Fitting a nanobody to a charged helical surface

This site posed a problem of mixed chemistry. Its helices exposed many acidic side chains, with an arginine, a histidine and several leucines among them, so a binder had to accommodate charged and greasy groups side by side. The target was an addiction module component from Maricaulis, possibly a single domain of that protein.

Target sequence: MTKVDFEKALLDPAGTFDEPEDVVRNDALSREQKKEILERWQHDAEELVVASGEGMPGGGETQLRKVGKALDAV

Starting nanobody: QVQLVESGGGLVQAGGSLTLSCVASGRTSLILEMGWFRQAPGKEREFVAAIRRYPPSTNYADSVKGRFTISRDDAKNTVYLQMNSLKPEETAVYYCAAGHRRYYPLSLETADYWGQGTQVTVSS

Co-folded model of the target and the binder:
């Protein structure tokens, strides 16, 4: 991982990773970096749920729940 | 917690220029947008300008376009408002604001943090 990847990941987590758990599994990121990325993602997901509706309802975990699970794993 | 501290206000003659600064401190990694609002005596607080970190963009109230320029120094967590060709009607307390919203622009409703304000007085 390069320094540029972390800056992009912090400003745009969903545009950088396919799933929140991919952040947890990334060995190039420190624990603190993983937490910052996932906290940004959590704020984005919370905003989306409130303003324009739910993430992916029906049959699976919502994006907000996936981020929460990833945060617990860090 | 994020703290915003404005500086650079003061008295200036009409047609003059002034630069405002706003320094953000604390947990600034969540801030996506910073900007300026102003409140003249007896009026409602109104939007002036904002700058967004990602995607990079700027936005201005129609009344200041072409005269005011907002910029950001990421290394200092500082936003600047360059105000040129100032008019007496622009006398107001200028407030720095910051938000962490991705899907909504900075506004009175969406701002998460506010500074205490700095007075700008434009004499005729």
């Amino acid at each position: 991982m390069t320094k540029v990847d972390f800056e992009k990941a912090l400003l745009d987590p969903a545009g950088t990773f396919d799933e929140p758990e991919d952040v947890v599994r990334n060995d190039a990121l420190s624990r603190e970096q993983k937490k910052e990325i996932l906290e940004r993602w959590q704020h984005d997901a919370e905003e989306l749920v409130v303003a324009s509706g739910e993430g992916m309802p029906g049959g699976g975990e919502t994006q907000l729940r996936k981020v929460g699970k990833a945060l617990d794993a860090v | 917690q994020v703290q915003l501290v404005e500086s650079g206000g003061g008295l200036v003659q009409a047609g003059g220029s002034l630069t405002l600064s706003c320094v953000a401190s604390g947990r600034t990694s969540l801030i996506l947008e910073m900007g300026w609002f102003r409140q003249a005596p007896g009026k409602e607080r109104e939007f002036v300008a904002a700058i967004r970190r990602y995607p990079p963009s700027t936005n201005y109230a129609d009344s200041v376009k072409g005269r005011f320029t907002i910029s950001r120094d990421d290394a200092k967590n500082t936003v600047y408002l360059q105000m040129n060709s100032l008019k007496p009607e622009e006398t107001a307390v200028y407030y720095c604001a910051a938000g962490h919203r991705r899907y909504y622009p900075l506004s009175l409703e969406t701002a998460d943090y506010w500074g205490q304000g700095t007075q700008v007085t434009v004499s005729s």

All structures and outcomes here were computed rather than measured, so every statement about binding is a prediction. Residues are numbered sequentially along each chain, without an antibody numbering scheme.

In the starting model, the nanobody's CDR1 loop met target Glu39, Arg40 and His43, CDR2 covered Leu11 and Asp12, and CDR3 ran from Arg40 to Ala51. A script chose the edits, all in the binder, and applied them to the best design so far, called the parent sequence.

1. Tyrosine 104 to proline, in CDR3: predicted binding deteriorated versus the parent sequence. Tyr104 had rested against target Ala51 and hydrogen-bonded through its backbone to Glu47. The variant could not be placed confidently on the target. Proline has no amide hydrogen and restricts backbone shape, either of which may have disturbed the loop. The edit was dropped.

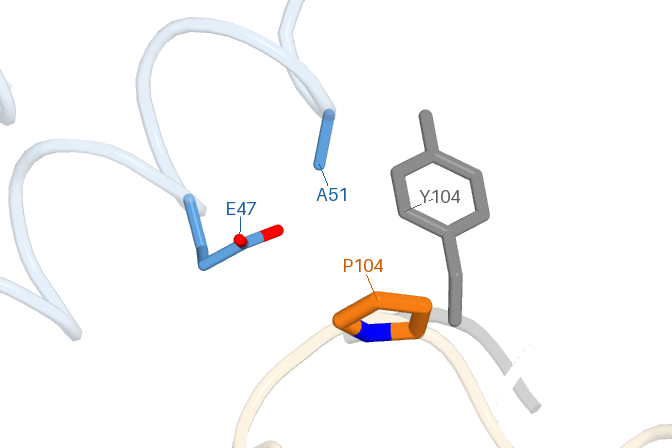
Tyrosine 104 to proline near target Glu47 and Ala51, with the old side chain in gray, the new one in orange and target residues in blue. In every panel, a dashed line is a polar contact in that particular model; the description keeps to bonds found in a majority of the models.

2. With tyrosine 103 changed to asparagine, also in CDR3, the binder was predicted to bind far less readily. Tyr103 had lain across target Asp44, Glu47 and Leu48, with a backbone hydrogen bond to Glu47. No reliable pose emerged for the variant. A small polar amide probably could not replace the ring's broad contact with the helix, and tyrosine stayed.

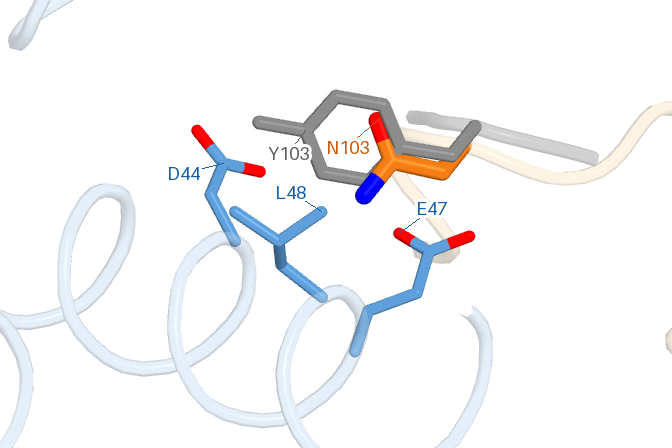
Tyrosine 103 to asparagine, laid onto the parent's pose beside target Asp44, Glu47 and Leu48.

3. This design combined leucine 32 to serine, tyrosine 54 to phenylalanine, tyrosine 103 to glutamate and tyrosine 104 to alanine. Its predicted affinity was far lower than the parent's, and its placement was uncertain. Leu32 in CDR1 had touched target Arg40, while Tyr54 in CDR2 had covered Leu11 and Asp12. Putting a negative charge at 103, beside target Asp44 and Glu47, was a plausible cause, though no edit was isolated. All were discarded.

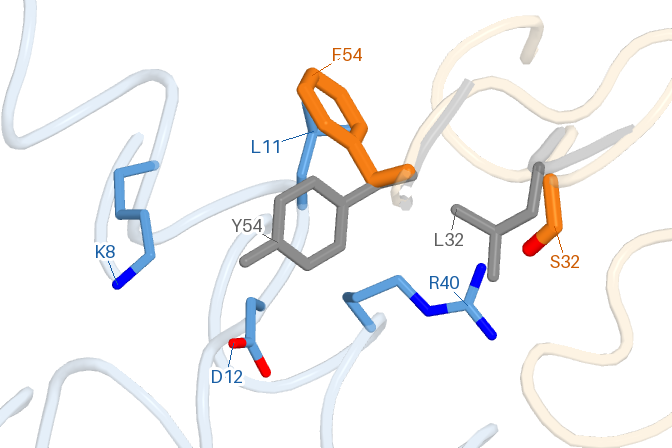
Tyrosine 54 to phenylalanine and leucine 32 to serine, laid onto the parent's pose near target Lys8, Leu11, Asp12 and Arg40.

4. Our model estimated that leucine 30 to serine in CDR1, together with arginine 101 to glycine in CDR3, diminished binding. Ser30 kept the backbone hydrogen bond to target Arg40 but lost leucine's packing against Arg40 and His43. Gly101 only grazed Glu47, where arginine had rested. Binder Tyr104 gained contact with target Val50, apparently too little to compensate. Neither edit was kept.

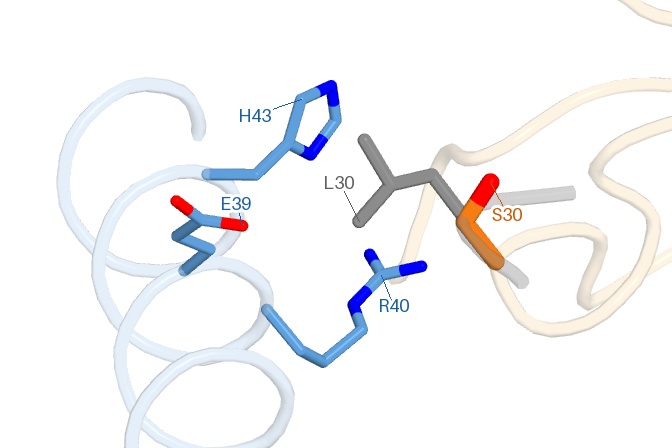
Leucine 30 to serine beside target Glu39, Arg40 and His43.

5. A variant with leucine 30 to phenylalanine, tyrosine 54 to leucine, arginine 102 to lysine and tyrosine 104 to histidine was predicted to be a roughly equivalent binder. Phe30 traded target His43 for Leu10. Leu54 touched only Asp12, while binder Leu32 picked up Leu11. In CDR3, Lys102 formed a salt bridge with Asp12 in place of arginine's with Asp44, and lost the hydrogen bond to the Leu11 backbone. His104 added hydrogen bonds to Glu47 and Glu54. Gains and losses may have cancelled, and the parent was retained.

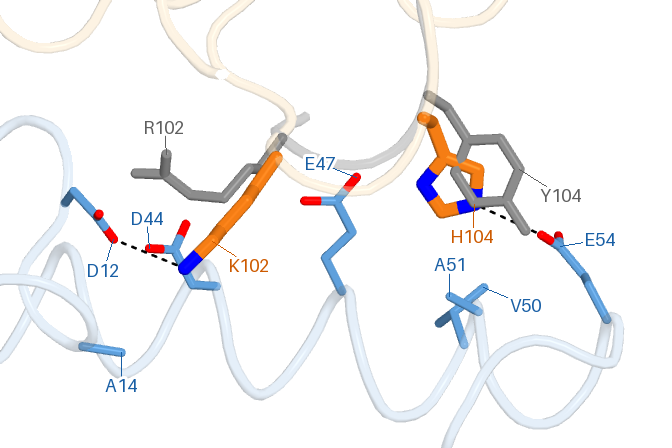
Arginine 102 to lysine and tyrosine 104 to histidine, with target residues including Asp12, Asp44, Glu47 and Glu54.

6. When serine 29 in CDR1 became histidine, the complex was predicted to form more readily. Serine had scarcely reached target Leu10 and Glu36. Histidine settled against both and hydrogen-bonded to Glu39. Its ring offers a flat face and polar nitrogens, which likely suited a spot where a leucine adjoined acids. This design became the parent sequence.

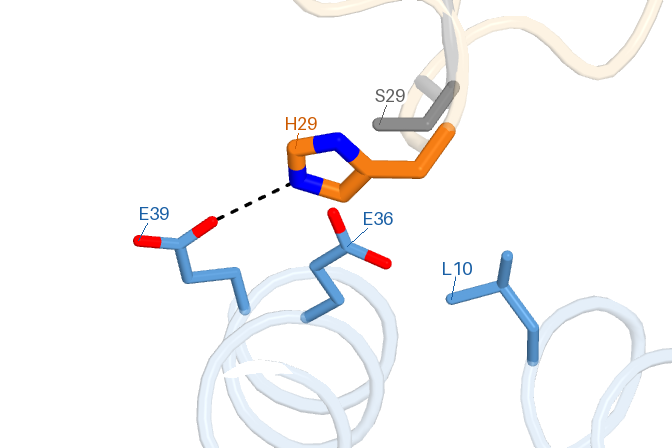
Serine 29 to histidine among target Leu10, Glu36 and Glu39.

7. Histidine 100 to threonine and tyrosine 104 to leucine, both in CDR3: predicted binding improved over the parent. Thr100 kept the backbone hydrogen bond to target Arg40 and the contact with His43, and added a hydrogen bond to His43. Leu104 retained its backbone bond to Glu47 but lacked the bond tyrosine had made to Glu54 in the parent. Binder Leu30 also shifted its packing from Glu39 to Arg40. Threonine's new bond may have helped, but the edits were not separated. Both were carried forward.

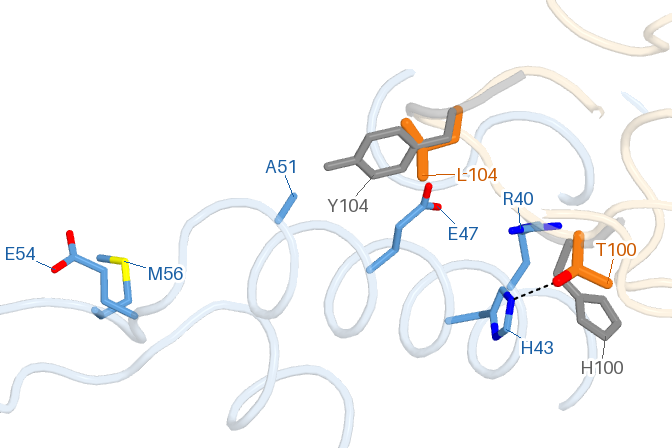
Histidine 100 to threonine and tyrosine 104 to leucine, with target residues including Arg40, His43, Glu47 and Glu54.

8. With leucine 30 changed to isoleucine, the binder was predicted to bind less readily. The backbone hydrogen bond to target Arg40 survived, but the side chain no longer nestled against Arg40 and His43. Isoleucine is the same size as leucine and branches closer to the backbone, so shape and reach seemed to matter more than greasiness alone. Leucine stayed.

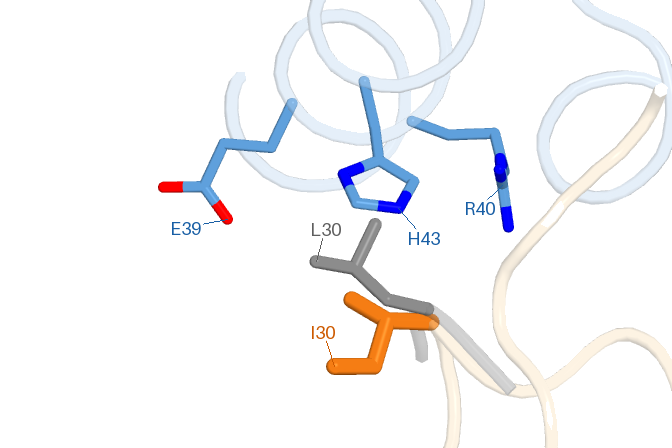
Leucine 30 to isoleucine beside target Glu39, Arg40 and His43.

9. This design combined leucine 32 to isoleucine, arginine 53 to phenylalanine, tyrosine 54 to phenylalanine and glycine 99 to leucine. Its predicted affinity was higher than the parent's. In CDR2, Phe53 gave up arginine's salt bridge to target Glu7 but stayed against Leu11. Phe54 still covered Leu11 and Asp12, without tyrosine's hydrogen bond to Asp12 or its contact with Lys8. Ile32 only brushed the target, and position 99 in CDR3 made no steady contact before or after. Binder Thr100 gained a backbone hydrogen bond to target His43. A more hydrophobic cover for Leu11 may have outweighed the lost polar bonds, though no single edit could be credited. All four entered the parent sequence.

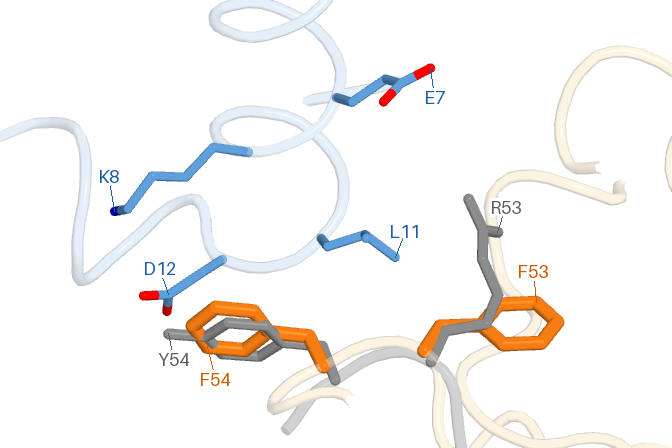
Tyrosine 54 and arginine 53, each changed to phenylalanine, near target Glu7, Lys8, Leu11 and Asp12.

10. Our model estimated that arginine 102 to methionine diminished binding. Arg102 had linked two parts of the site, hydrogen-bonding to the target Leu11 backbone and forming a salt bridge with Asp44. Methionine lost both, though it still touched Asp44 and kept the backbone bond to Glu47. Arginine's polar tip was apparently worth the cost of lying near the positive target Arg40, and it was retained.

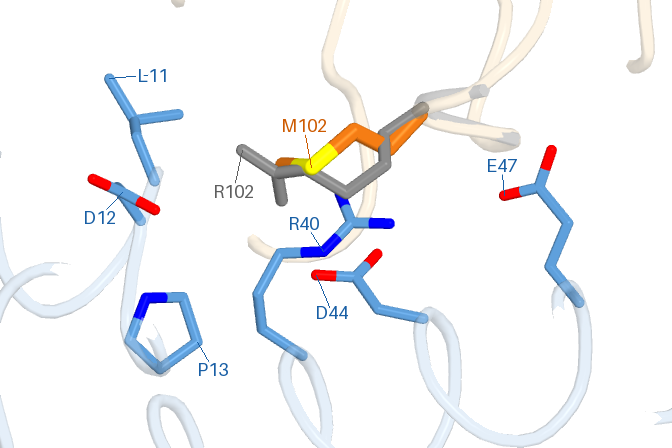
Arginine 102 to methionine, with target residues including Leu11, Arg40, Asp44 and Glu47.

11. The variant with arginine 27 to isoleucine and tyrosine 103 to aspartate was predicted to be a far weaker binder than the parent. In CDR1, Ile27 lost the salt bridge to target Glu39 and found no steady partner, although binder His29 moved against Glu39. Asp103 kept the backbone bond to Glu47 but gave up the ring's packing and put a negative charge near that same acid. Both edits probably hurt, and both were dropped.

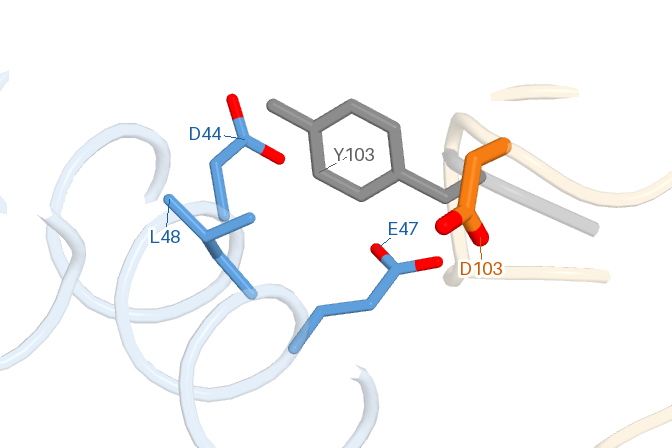
Tyrosine 103 to aspartate beside target Asp44, Glu47 and Leu48.

12. When phenylalanine 53 became isoleucine, the complex was predicted to form less readily. Both side chains touched target Leu11, and binder His29 even gained contact with Glu39, so the contacts did not explain the decline. A broad ring may simply have covered Leu11 better. Phenylalanine stayed.

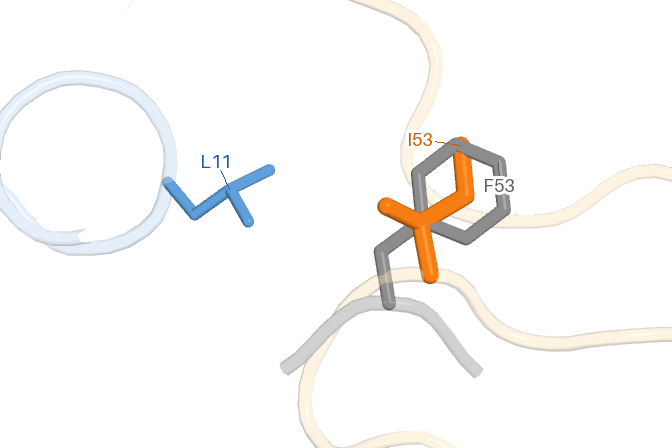
Phenylalanine 53 to isoleucine against target Leu11.

13. Arginine 101 to glycine and arginine 102 to phenylalanine: predicted binding deteriorated sharply versus the parent, and the model found no convincing pose. The edits removed the side chain that had leaned on target Glu47 and the one that had linked Leu11 to Asp44. Stripping two positive charges from a loop facing acids was a likely cause, perhaps compounded by glycine's flexibility. Neither edit was kept.

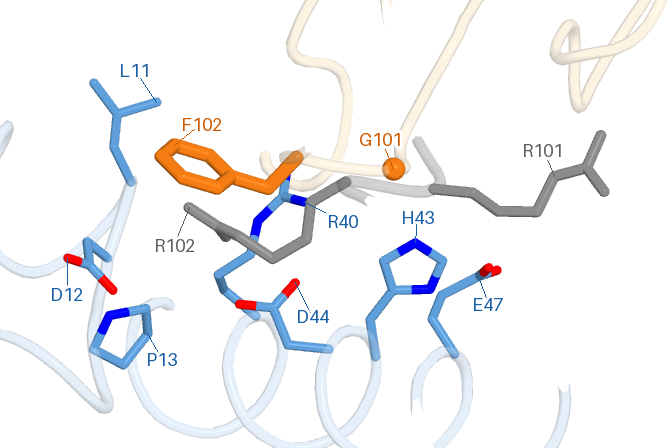
Arginine 102 to phenylalanine and arginine 101 to glycine, with target residues including Leu11, Asp44 and Glu47.

14. With arginine 102 changed to histidine, the binder was predicted to bind less readily. His102 preserved the hydrogen bonds to the target Leu11 backbone and Glu47 and added contact with Asp12, while binder His29 and Ile32 gained packing nearby. However, the salt bridge with Asp44 became an ordinary hydrogen bond. Since histidine is mostly uncharged at neutral pH, this suggested that the positive charge itself mattered. Arginine stayed.

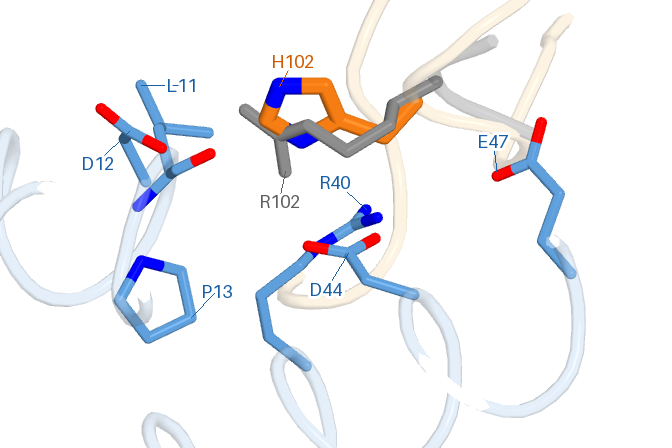
Arginine 102 to histidine, with target residues including Leu11, Asp12, Asp44 and Glu47.

15. This design combined histidine 29 to phenylalanine, isoleucine 32 to serine, arginine 102 to tyrosine and tyrosine 103 to glutamate. Its predicted affinity was far lower, with no trustworthy placement. Phe29 could not supply histidine's hydrogen bond to target Glu39, Tyr102 had no charge for Asp44, and Glu103 replaced a ring with an acid beside Glu47. Ile32 had made little contact to lose. The blame could not be divided, and the set was discarded.

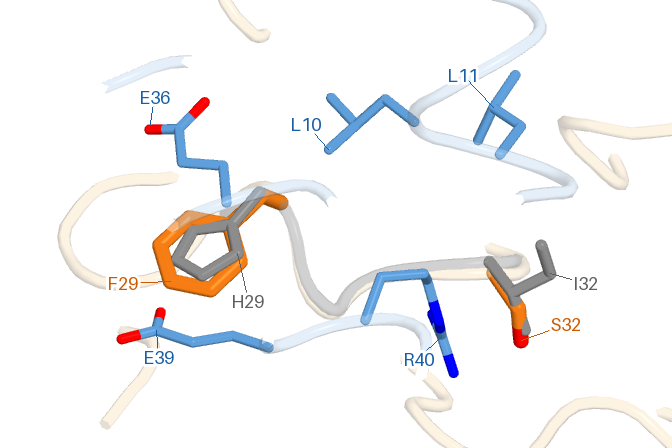
Histidine 29 to phenylalanine and isoleucine 32 to serine, laid onto the parent's pose near target Leu10, Leu11, Glu36, Glu39 and Arg40.

16. Our model estimated that leucine 30 to alanine greatly diminished binding. Alanine kept the backbone hydrogen bond to target Arg40 but no longer reached His43. As with serine and isoleucine here, the backbone bond seemed insufficient without a side chain extending onto the target's surface. Leucine was retained.

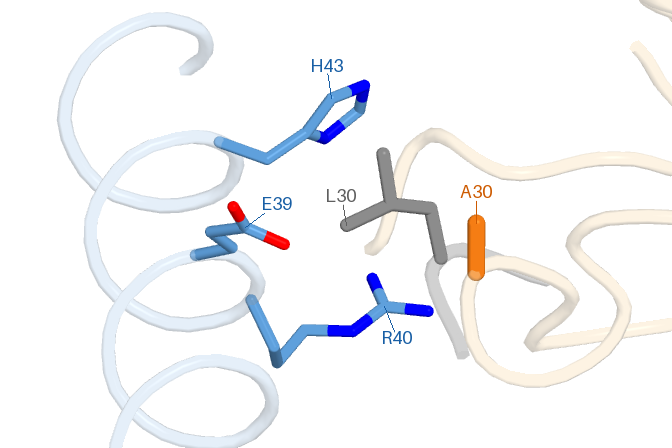
Leucine 30 to alanine beside target Glu39, Arg40 and His43.

17. The variant with phenylalanine 54 to valine and leucine 104 to phenylalanine was predicted to be a weaker binder than the parent. Val54 still touched target Leu11 but lost Asp12. Position 104, by now only skimming Glu47, gained nothing from the ring, and binder Tyr103 lost contact with target Asp44. Reduced coverage in either loop could have been responsible, and neither edit was kept.

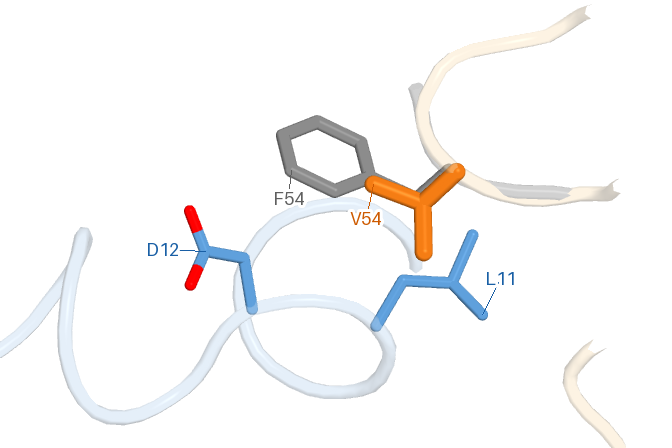
Phenylalanine 54 to valine beside target Leu11 and Asp12.

The best overall was design 9, which carried the edits from designs 6, 7 and 9. It was predicted to bind far better than the starting nanobody, with a confidently modelled interface.

Best sequence: QVQLVESGGGLVQAGGSLTLSCVASGRTHLIIEMGWFRQAPGKEREFVAAIRFFPPSTNYADSVKGRFTISRDDAKNTVYLQMNSLKPEETAVYYCAALTRRYLPLSLETADYWGQGTQVTVSS

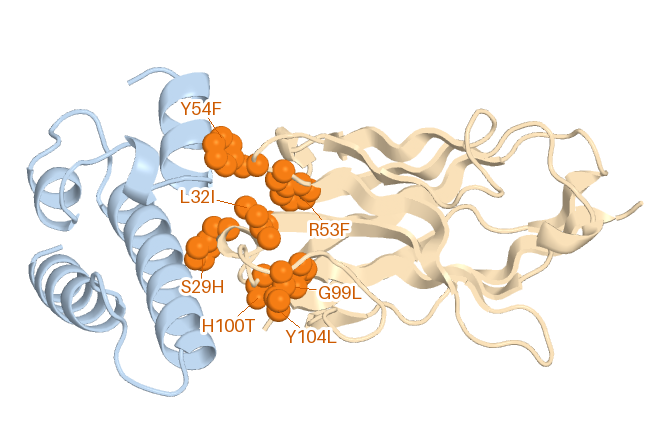
The whole final complex, with the target in pale blue, the binder in pale orange and side chains that differ from the start as orange spheres.

For this target, the predictions favored a CDR3 anchored by Arg102 and Tyr103. Position 102 did best with a long, positive side chain linking target Asp44 to the Leu11 backbone, and position 103 with an aromatic ring across Asp44, Glu47 and Leu48. Thr100 at target His43 and Arg101 at Glu47 supported them, though neither was tested alone.

In CDR1, the predictions favored histidine at 29, packing and hydrogen-bonding among target Leu10, Glu36 and Glu39, and leucine at 30, reaching His43. Arg27 supplied a salt bridge to Glu39. In CDR2, they favored phenylalanines at 53 and 54 over target Leu11 and Asp12, with more direct evidence for 53.

The choices to avoid, by the same predictions, were uncharged residues at 102, small polar or acidic ones at 103, short or beta-branched ones at 30, isoleucine at 53 and proline at 104.